# Designing a minibinder against a bacterial DUF2325 domain

The edge of a β-sheet poses a particular chemical problem. Its backbone needs hydrogen-bond partners in a precise geometry, and any strand that supplies them must also accommodate the greasy and charged side chains nearby. The target here, a bacterial DUF2325 domain-containing protein, presented such an edge between helices.

Target sequence: MCVALIGGMDRLKREYERTADGYDIDLRHFARGCPSFEKRLNGMDTIIIFTNRISHDARKVAIAKGNSMGVPVLMCHSSGISSLKRCLCEIKE

Starting binder, 65 residues: MYVIYYAVLLKRSGRYEPEEFRAAAEVPARRVRREIRRLARRRGYDNVIFPLSREDYEDAIRILQ

In silico complex, binder last:
């Protein structure tokens, strides 16, 4: 299962990835300032947006891309590891 | 006790329906969201946005207007 995480803190990238590995989820993290991420979302099963650490334009692009791909989009107004765990738990049992 | 779940039901055309759902607190969130996705499909929608807060819900609606 492949999940895109858009936004959040660059310094937590390895922690985000390690956390997802614990749920058997292949996480692709697109950091807050990542340009041109839209095409790299192809093949993702779910999109998670950390809305407290993302630009308005990137948020809009991510929502539009998720809709065109037909995949669910979760929006979370925090960006910590506990917030990621909550999101991943809702994707996995 | 009940928990409120926000959702924005989406068509590829850009049409959308924002909705708030209530579910018993003991029902796992994943199950609630699965039922919301089933409902969306029955109503002819292609996808769902799940804002986890009222702020994110209102923001999603502003983006889609």

All structures and outcomes described here were computed, and none was measured.

In the starting model, the binder's third strand paired with target V73 and M75. Its first helix lay against target E90, and its second reached target T51, R59 and H77. Below, target residues are always marked as such, and all others belong to the binder. Each variant was built on the best design so far and compared with it.

## 1. E55I and I63M

The E55I/I63M variant was dropped, as it was predicted to bind worse than the starting design. Both second-helix positions kept their partners: I55 rested against target H77, and M63 against target R59, K60 and I63. Among several changes elsewhere, V48 lost its backbone hydrogen bond to target V73. Poorer strand pairing may explain the result, but neither substitution was tested alone.

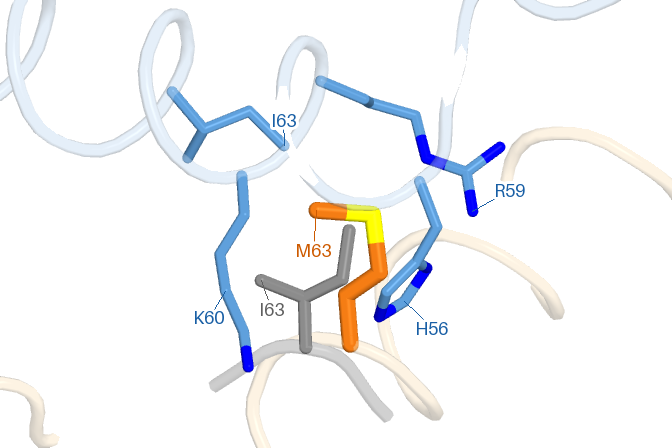
The I63M substitution beside target H56, R59, K60 and I63, with the old side chain gray, the new one orange and target residues blue. In every panel, a dashed line is a polar contact in that particular model; the description keeps to bonds found in a majority of the models.

## 2. L52H

With L52H, binding was expected to be compromised, so the starting design stayed. Like leucine, histidine in this loop made a backbone hydrogen bond to target M75 and touched target M75 and C76. It added a hydrogen bond to target E90, while R37 gained a salt bridge to target E93 and E55 lost contact with target H77. These contacts did not readily explain the decline.

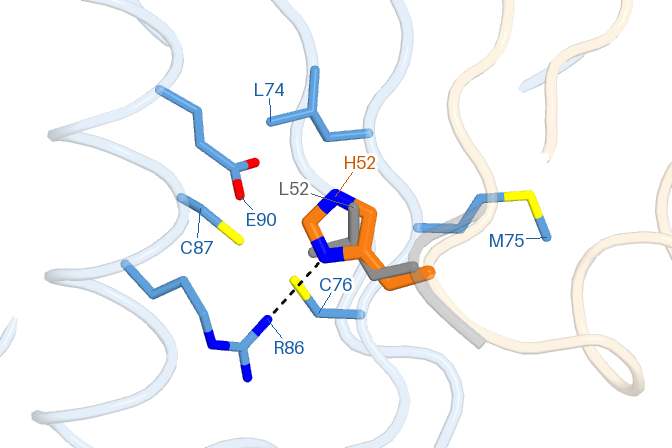
The L52H substitution among target M75, C76, R86 and E90.

## 3. L10N and D59F

Evaluated together, L10N and D59F gave weaker predicted binding and were discarded. In the first strand, L10 had touched target N67, whereas N10 found no steady partner. In the second helix, F59 gave up the salt bridge to target R59 and lay against target T51, N52 and H77. The binder shifted, gaining some contacts but losing others, including K11's backbone hydrogen bond to target N67. Either substitution could have removed an anchor.

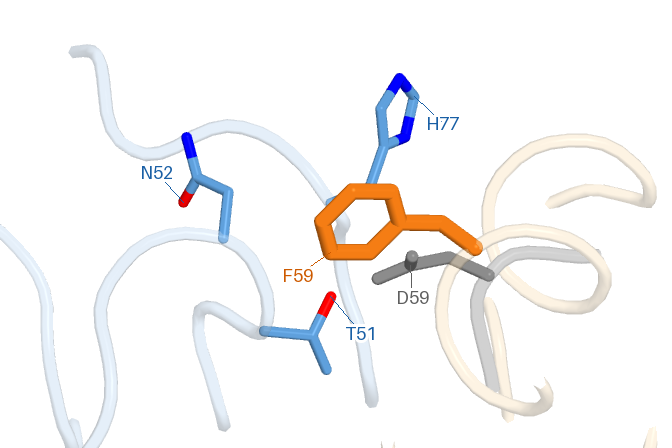
D59F near target T51, N52 and H77, with the old binder laid onto the new pose.

## 4. R33F

The R33F variant was a keeper, predicted to bind the target better. Arginine in the first helix had formed a salt bridge with target E90, and phenylalanine packed against that residue instead. R12 also gained a hydrogen bond to the backbone of target S68.

An exposed salt bridge often earns little, because water already solvates both charges well. Glutamate also has a nonpolar stem, and covering it may have been worth more here. R33F was carried forward.

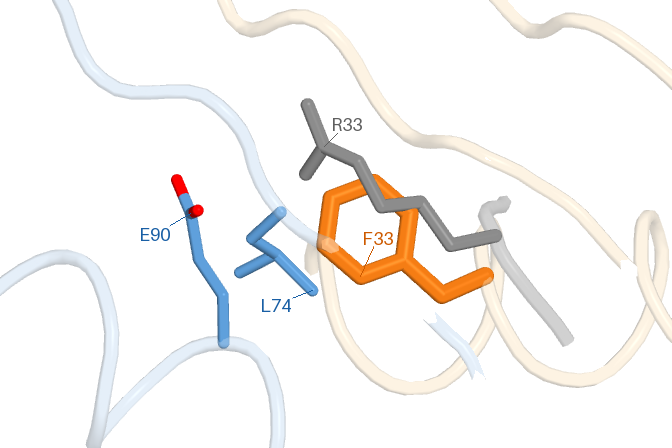
R33F beside target L74 and E90.

## 5. D56V

Adding D56V was expected to compromise binding severely, and it was not kept. From the second helix, D56 had hydrogen-bonded to target T51 and the backbone of target H77. Valine touched target M75 and H77 but made neither bond, and V48's backbone bond to target V73 also disappeared. The aspartate probably held the helix in place in a way that nonpolar contact could not.

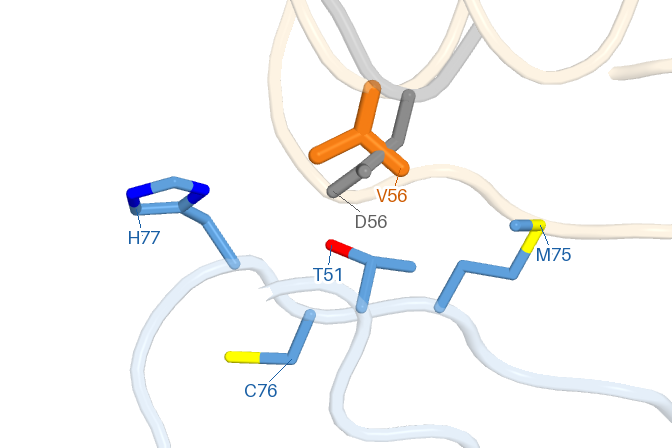
D56V among target T51, M75, C76 and H77.

## 6. R30Q and F50V

The binder carrying R30Q and F50V was computed to bind more weakly than the R33F design. In the first helix, Q30 still touched target E93 but traded contact with target E90 for a hydrogen bond to the backbone of target K92. In the pairing strand, V50 retained the backbone bonds and contact with target L74, but no longer reached target P72. The smaller side chain may have covered the sheet less well, although R30Q could also have contributed.

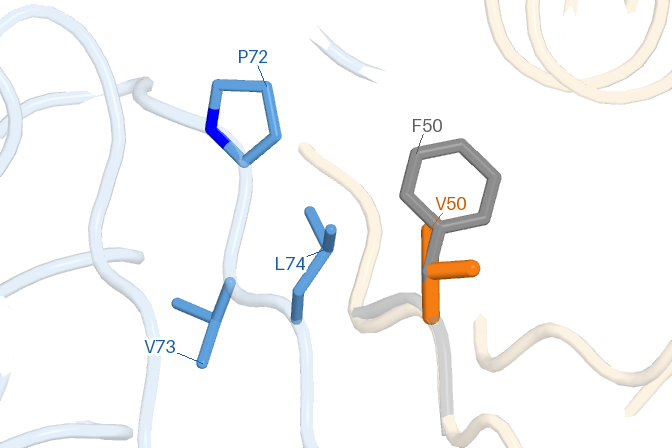
F50V beside target P72, V73 and L74.

## 7. R37F and L64Y

The R37F/L64Y variant was dropped, with far worse predicted binding. R37, in the first helix, had rested on target P72, whereas F37 met target N67 and G70. Position 64, in the second helix, only grazed the target before and after. Despite new contacts from F33 and L52, residues L10, K11 and R12 lost their interactions with target N67 and S68. Losing that patch was a plausible cause, though it could not be assigned to either substitution.

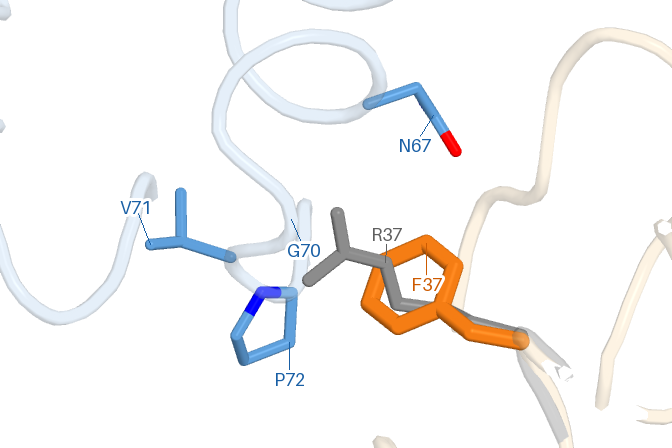
R37F near target N67, G70, V71 and P72, with the old binder superimposed on the new pose.

## 8. A60L and I63V

With A60L and I63V in the second helix, modelled binding was badly compromised. L60 still touched target M75, as alanine had. Isoleucine at position 63 had lain against target R59, K60 and I63, but valine merely brushed target R59. V48 again lost its backbone bond to target V73. Adding bulk on one turn while removing it from the next may have upset the seating of the helix.

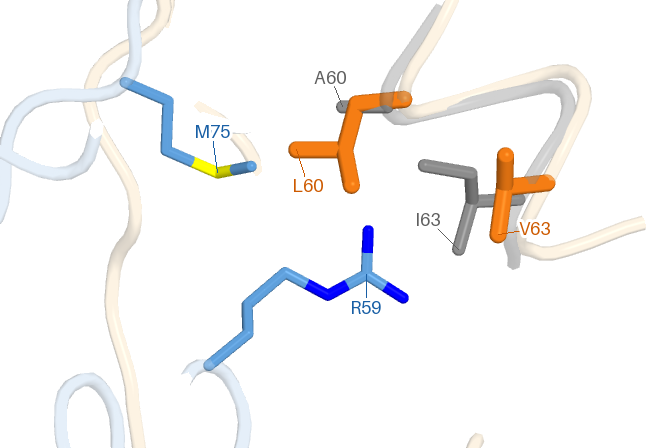
A60L and I63V near target R59 and M75, with the old binder laid onto the new pose.

## 9. N47R

Evaluated alone, N47R gave far weaker predicted binding than the best design so far. N47, in the pairing strand, had hydrogen-bonded to the backbone of target G66 and V71, where a target helix runs into a loop. The arginine variant could not be placed reliably, so its contacts were unknown. Asparagine's short amide probably fitted this turn in a way that a long, charged side chain could not.

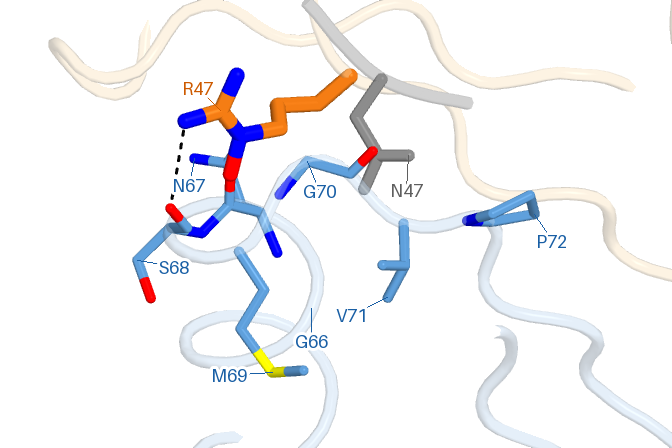
N47R beside the target segment from G66 to P72.

## 10. R34E and L52H

The R34E/L52H variant brought no clear predicted gain or loss, so the R33F design stayed. Position 34, in the first helix, had no steady target contact with either side chain. H52 preserved leucine's interactions, hydrogen-bonded to target E90 and packed against target R86 and E90. L52H had been unfavorable in variant 2, so its value may have depended on F33, or R34E may have offset a cost.

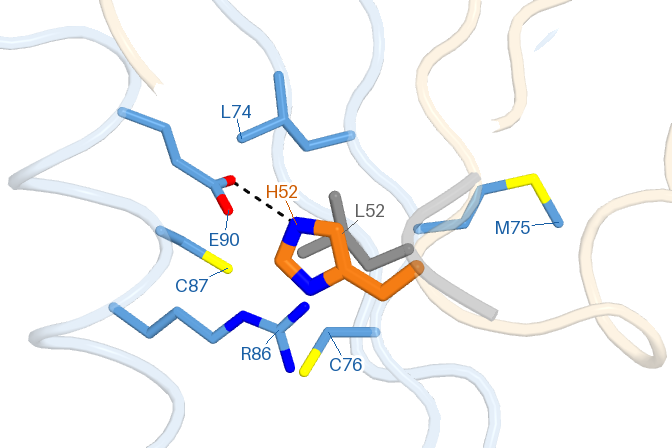
L52H among target M75, C76, R86, C87 and E90.

## 11. R12S and D59E

Making R12S and D59E was expected to compromise binding, and neither was kept. In the loop, S12 lost arginine's hydrogen bond to the backbone of target S68 and only skimmed target N67. E59 preserved both the packing and the salt bridge with target R59. The lost bond was the more visible change, but the longer, more flexible glutamate could have carried its own cost.

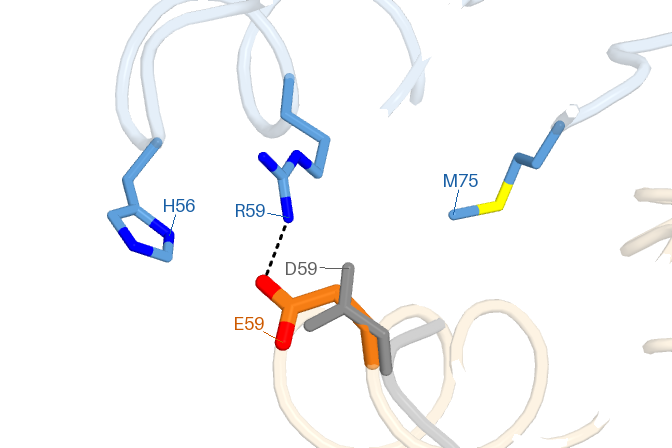
D59E near target H56, R59 and M75.

## 12. F50W and D59N

The binder with F50W and D59N was computed to bind far more weakly, and no trustworthy arrangement of the complex emerged. F50 had covered target P72 and L74 while its backbone paired with the target's strand, and D59 had been paired with target R59. Tryptophan may have been too bulky, and neutral asparagine cannot form a salt bridge, but their effects could not be separated.

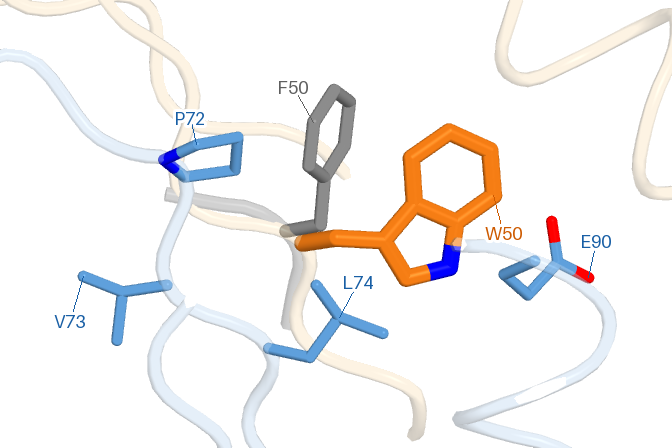
F50W beside target P72, V73, L74 and E90.

## 13. F33R and N47R

The F33R/N47R variant was dropped, being predicted to bind far worse. It reversed the favorable substitution facing target E90 and again replaced the asparagine that bonded to target G66 and V71. The binder's position was too uncertain to read contacts from. Since N47R alone had produced a similar outcome, this said little more about position 33.

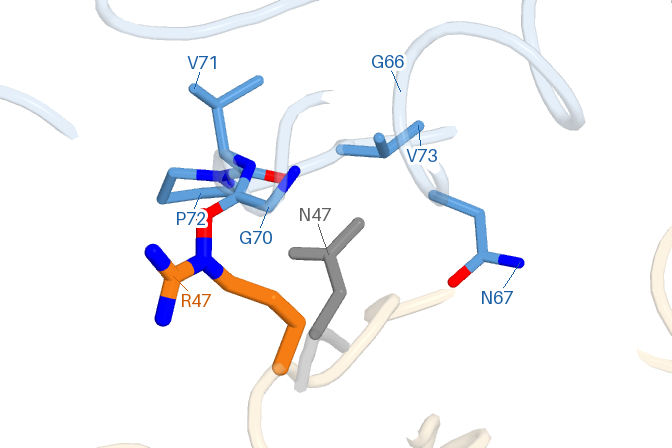
N47R near target G66, N67, G70 and V71.

## 14. N47I and D56N

With N47I and D56N, predicted binding was severely compromised, and the model settled on no dependable placement. Isoleucine's side chain cannot reproduce N47's hydrogen bonds to the target backbone. D56N was subtler, preserving size while removing the charge and turning an acceptor into a donor beside target T51 and H77. Both polar anchors may have suffered, but D56N was never tested alone.

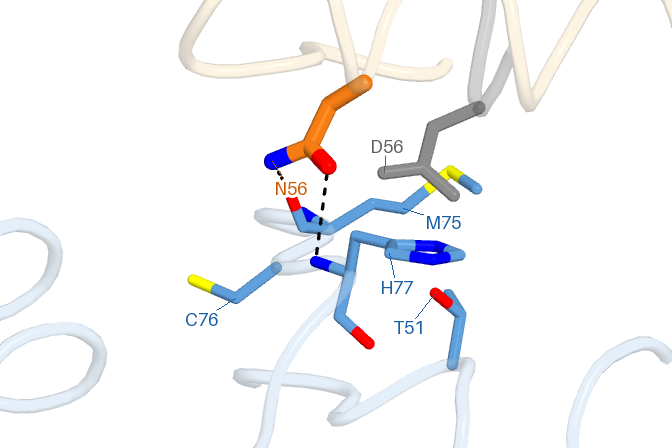
D56N among target T51, M75, C76 and H77.

## 15. N47F

On evaluation, N47F gave far weaker predicted binding than the best design so far. The ring lay against target G66, N67, V71, P72 and V73, but asparagine's hydrogen bonds were gone. Nearby, K11 lost its backbone bond to target N67, while R12 gained a bond to that residue's backbone. Together with the arginine and isoleucine variants, this suggested that the turn needed a compact polar partner more than broad contact.

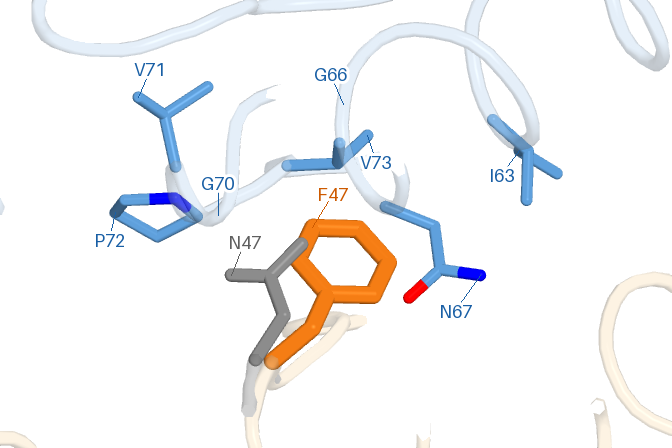
N47F beside target G66, N67, V71, P72 and V73.

## 16. L10I

The L10I variant showed essentially no gain or loss in predicted binding and was not adopted. Isoleucine touched target N67 as leucine had. P51 gained contact with target M75, while R12 lost its bond to target S68. This first-strand position appeared to tolerate a differently branched side chain of the same size.

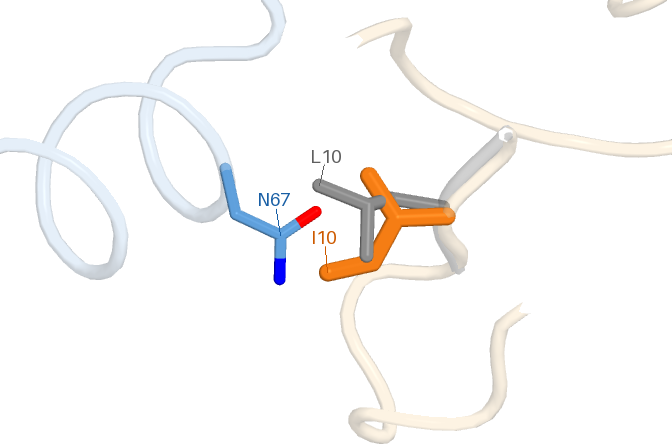
L10I beside target N67.

## 17. R12H

R12H was expected to leave binding about untouched, so arginine stayed. Histidine replaced the hydrogen bond to the backbone of target S68 with one to the backbone of target N67, while resting against target S68. One polar contact seemingly stood in for another.

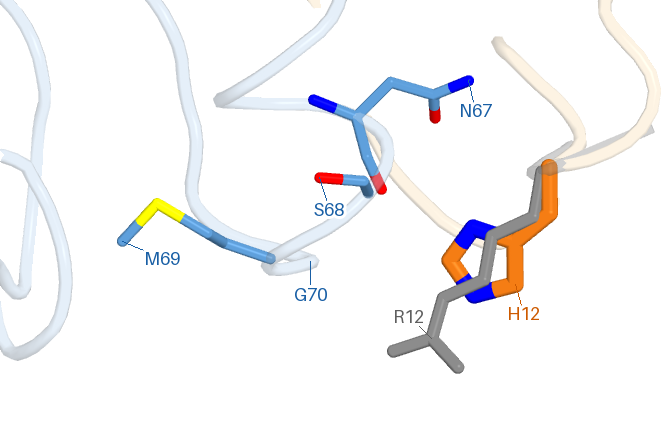
R12H near target N67, S68, M69 and G70.

## 18. F33L and L52H

Evaluated together, F33L and L52H gave far stronger predicted binding, and both were kept. L33 packed against target E90, as phenylalanine had. H52 retained the backbone bond to target M75 and the contacts with target M75 and C76, and added packing against target R86 and E90 and a hydrogen bond to the latter. P51 also met target M75.

H52 had made the same contacts in variant 10 without a gain, so they alone did not explain the result. Because positions 33 and 52 both met target E90, the smaller leucine may have let histidine settle more comfortably. F33L was never tested alone, however, so the credit belonged to the pair.

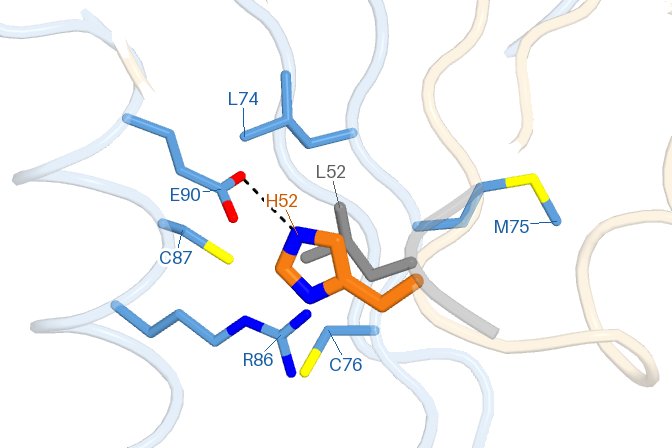
L52H beside target L74, M75, C76, R86 and E90.

## What this target wants from a binder

Variant 18 was the best design overall. It differed from the start by R33L and L52H, had a confidently modelled interface, and was predicted to bind far better than the starting design.

Final sequence: MYVIYYAVLLKRSGRYEPEEFRAAAEVPARRVLREIRRLARRRGYDNVIFPHSREDYEDAIRILQ

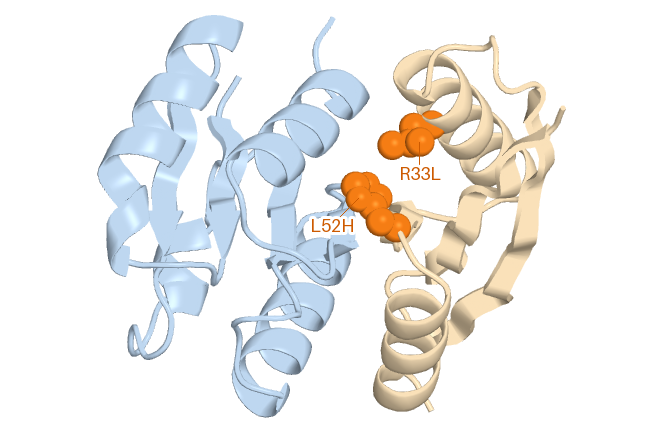
The final complex, with the target pale blue, the binder pale orange and the side chains that differ from the start as orange spheres.

The predictions favored a binder strand paired with target V73 and M75, with I49 and F50 covering the neighboring nonpolar surface. They also favored short polar anchors on either side: N47 for the backbone of target G66 and V71, and D56 for target T51 and H77. Every variant that replaced either anchor was predicted to bind far worse, which argued against bulky residues at 47 and a nonpolar one at 56.

Around target E90, the predictions preferred a nonpolar residue at 33 to arginine, and did best with L33 and H52 together. Histidine at 52 was no general improvement. Along the second helix, the favored design kept an acidic D59 facing target R59, a small A60 against target M75, and I63 against the target helix. Variants that altered these, resized F50 or put aromatic rings at 37 and 64 fared worse, although that evidence came only from paired substitutions. At the rim, L10I and R12H were tolerated without benefit. Above all, the predictions favored keeping the hydrogen bonds to the target's backbone over trading them for nonpolar contact.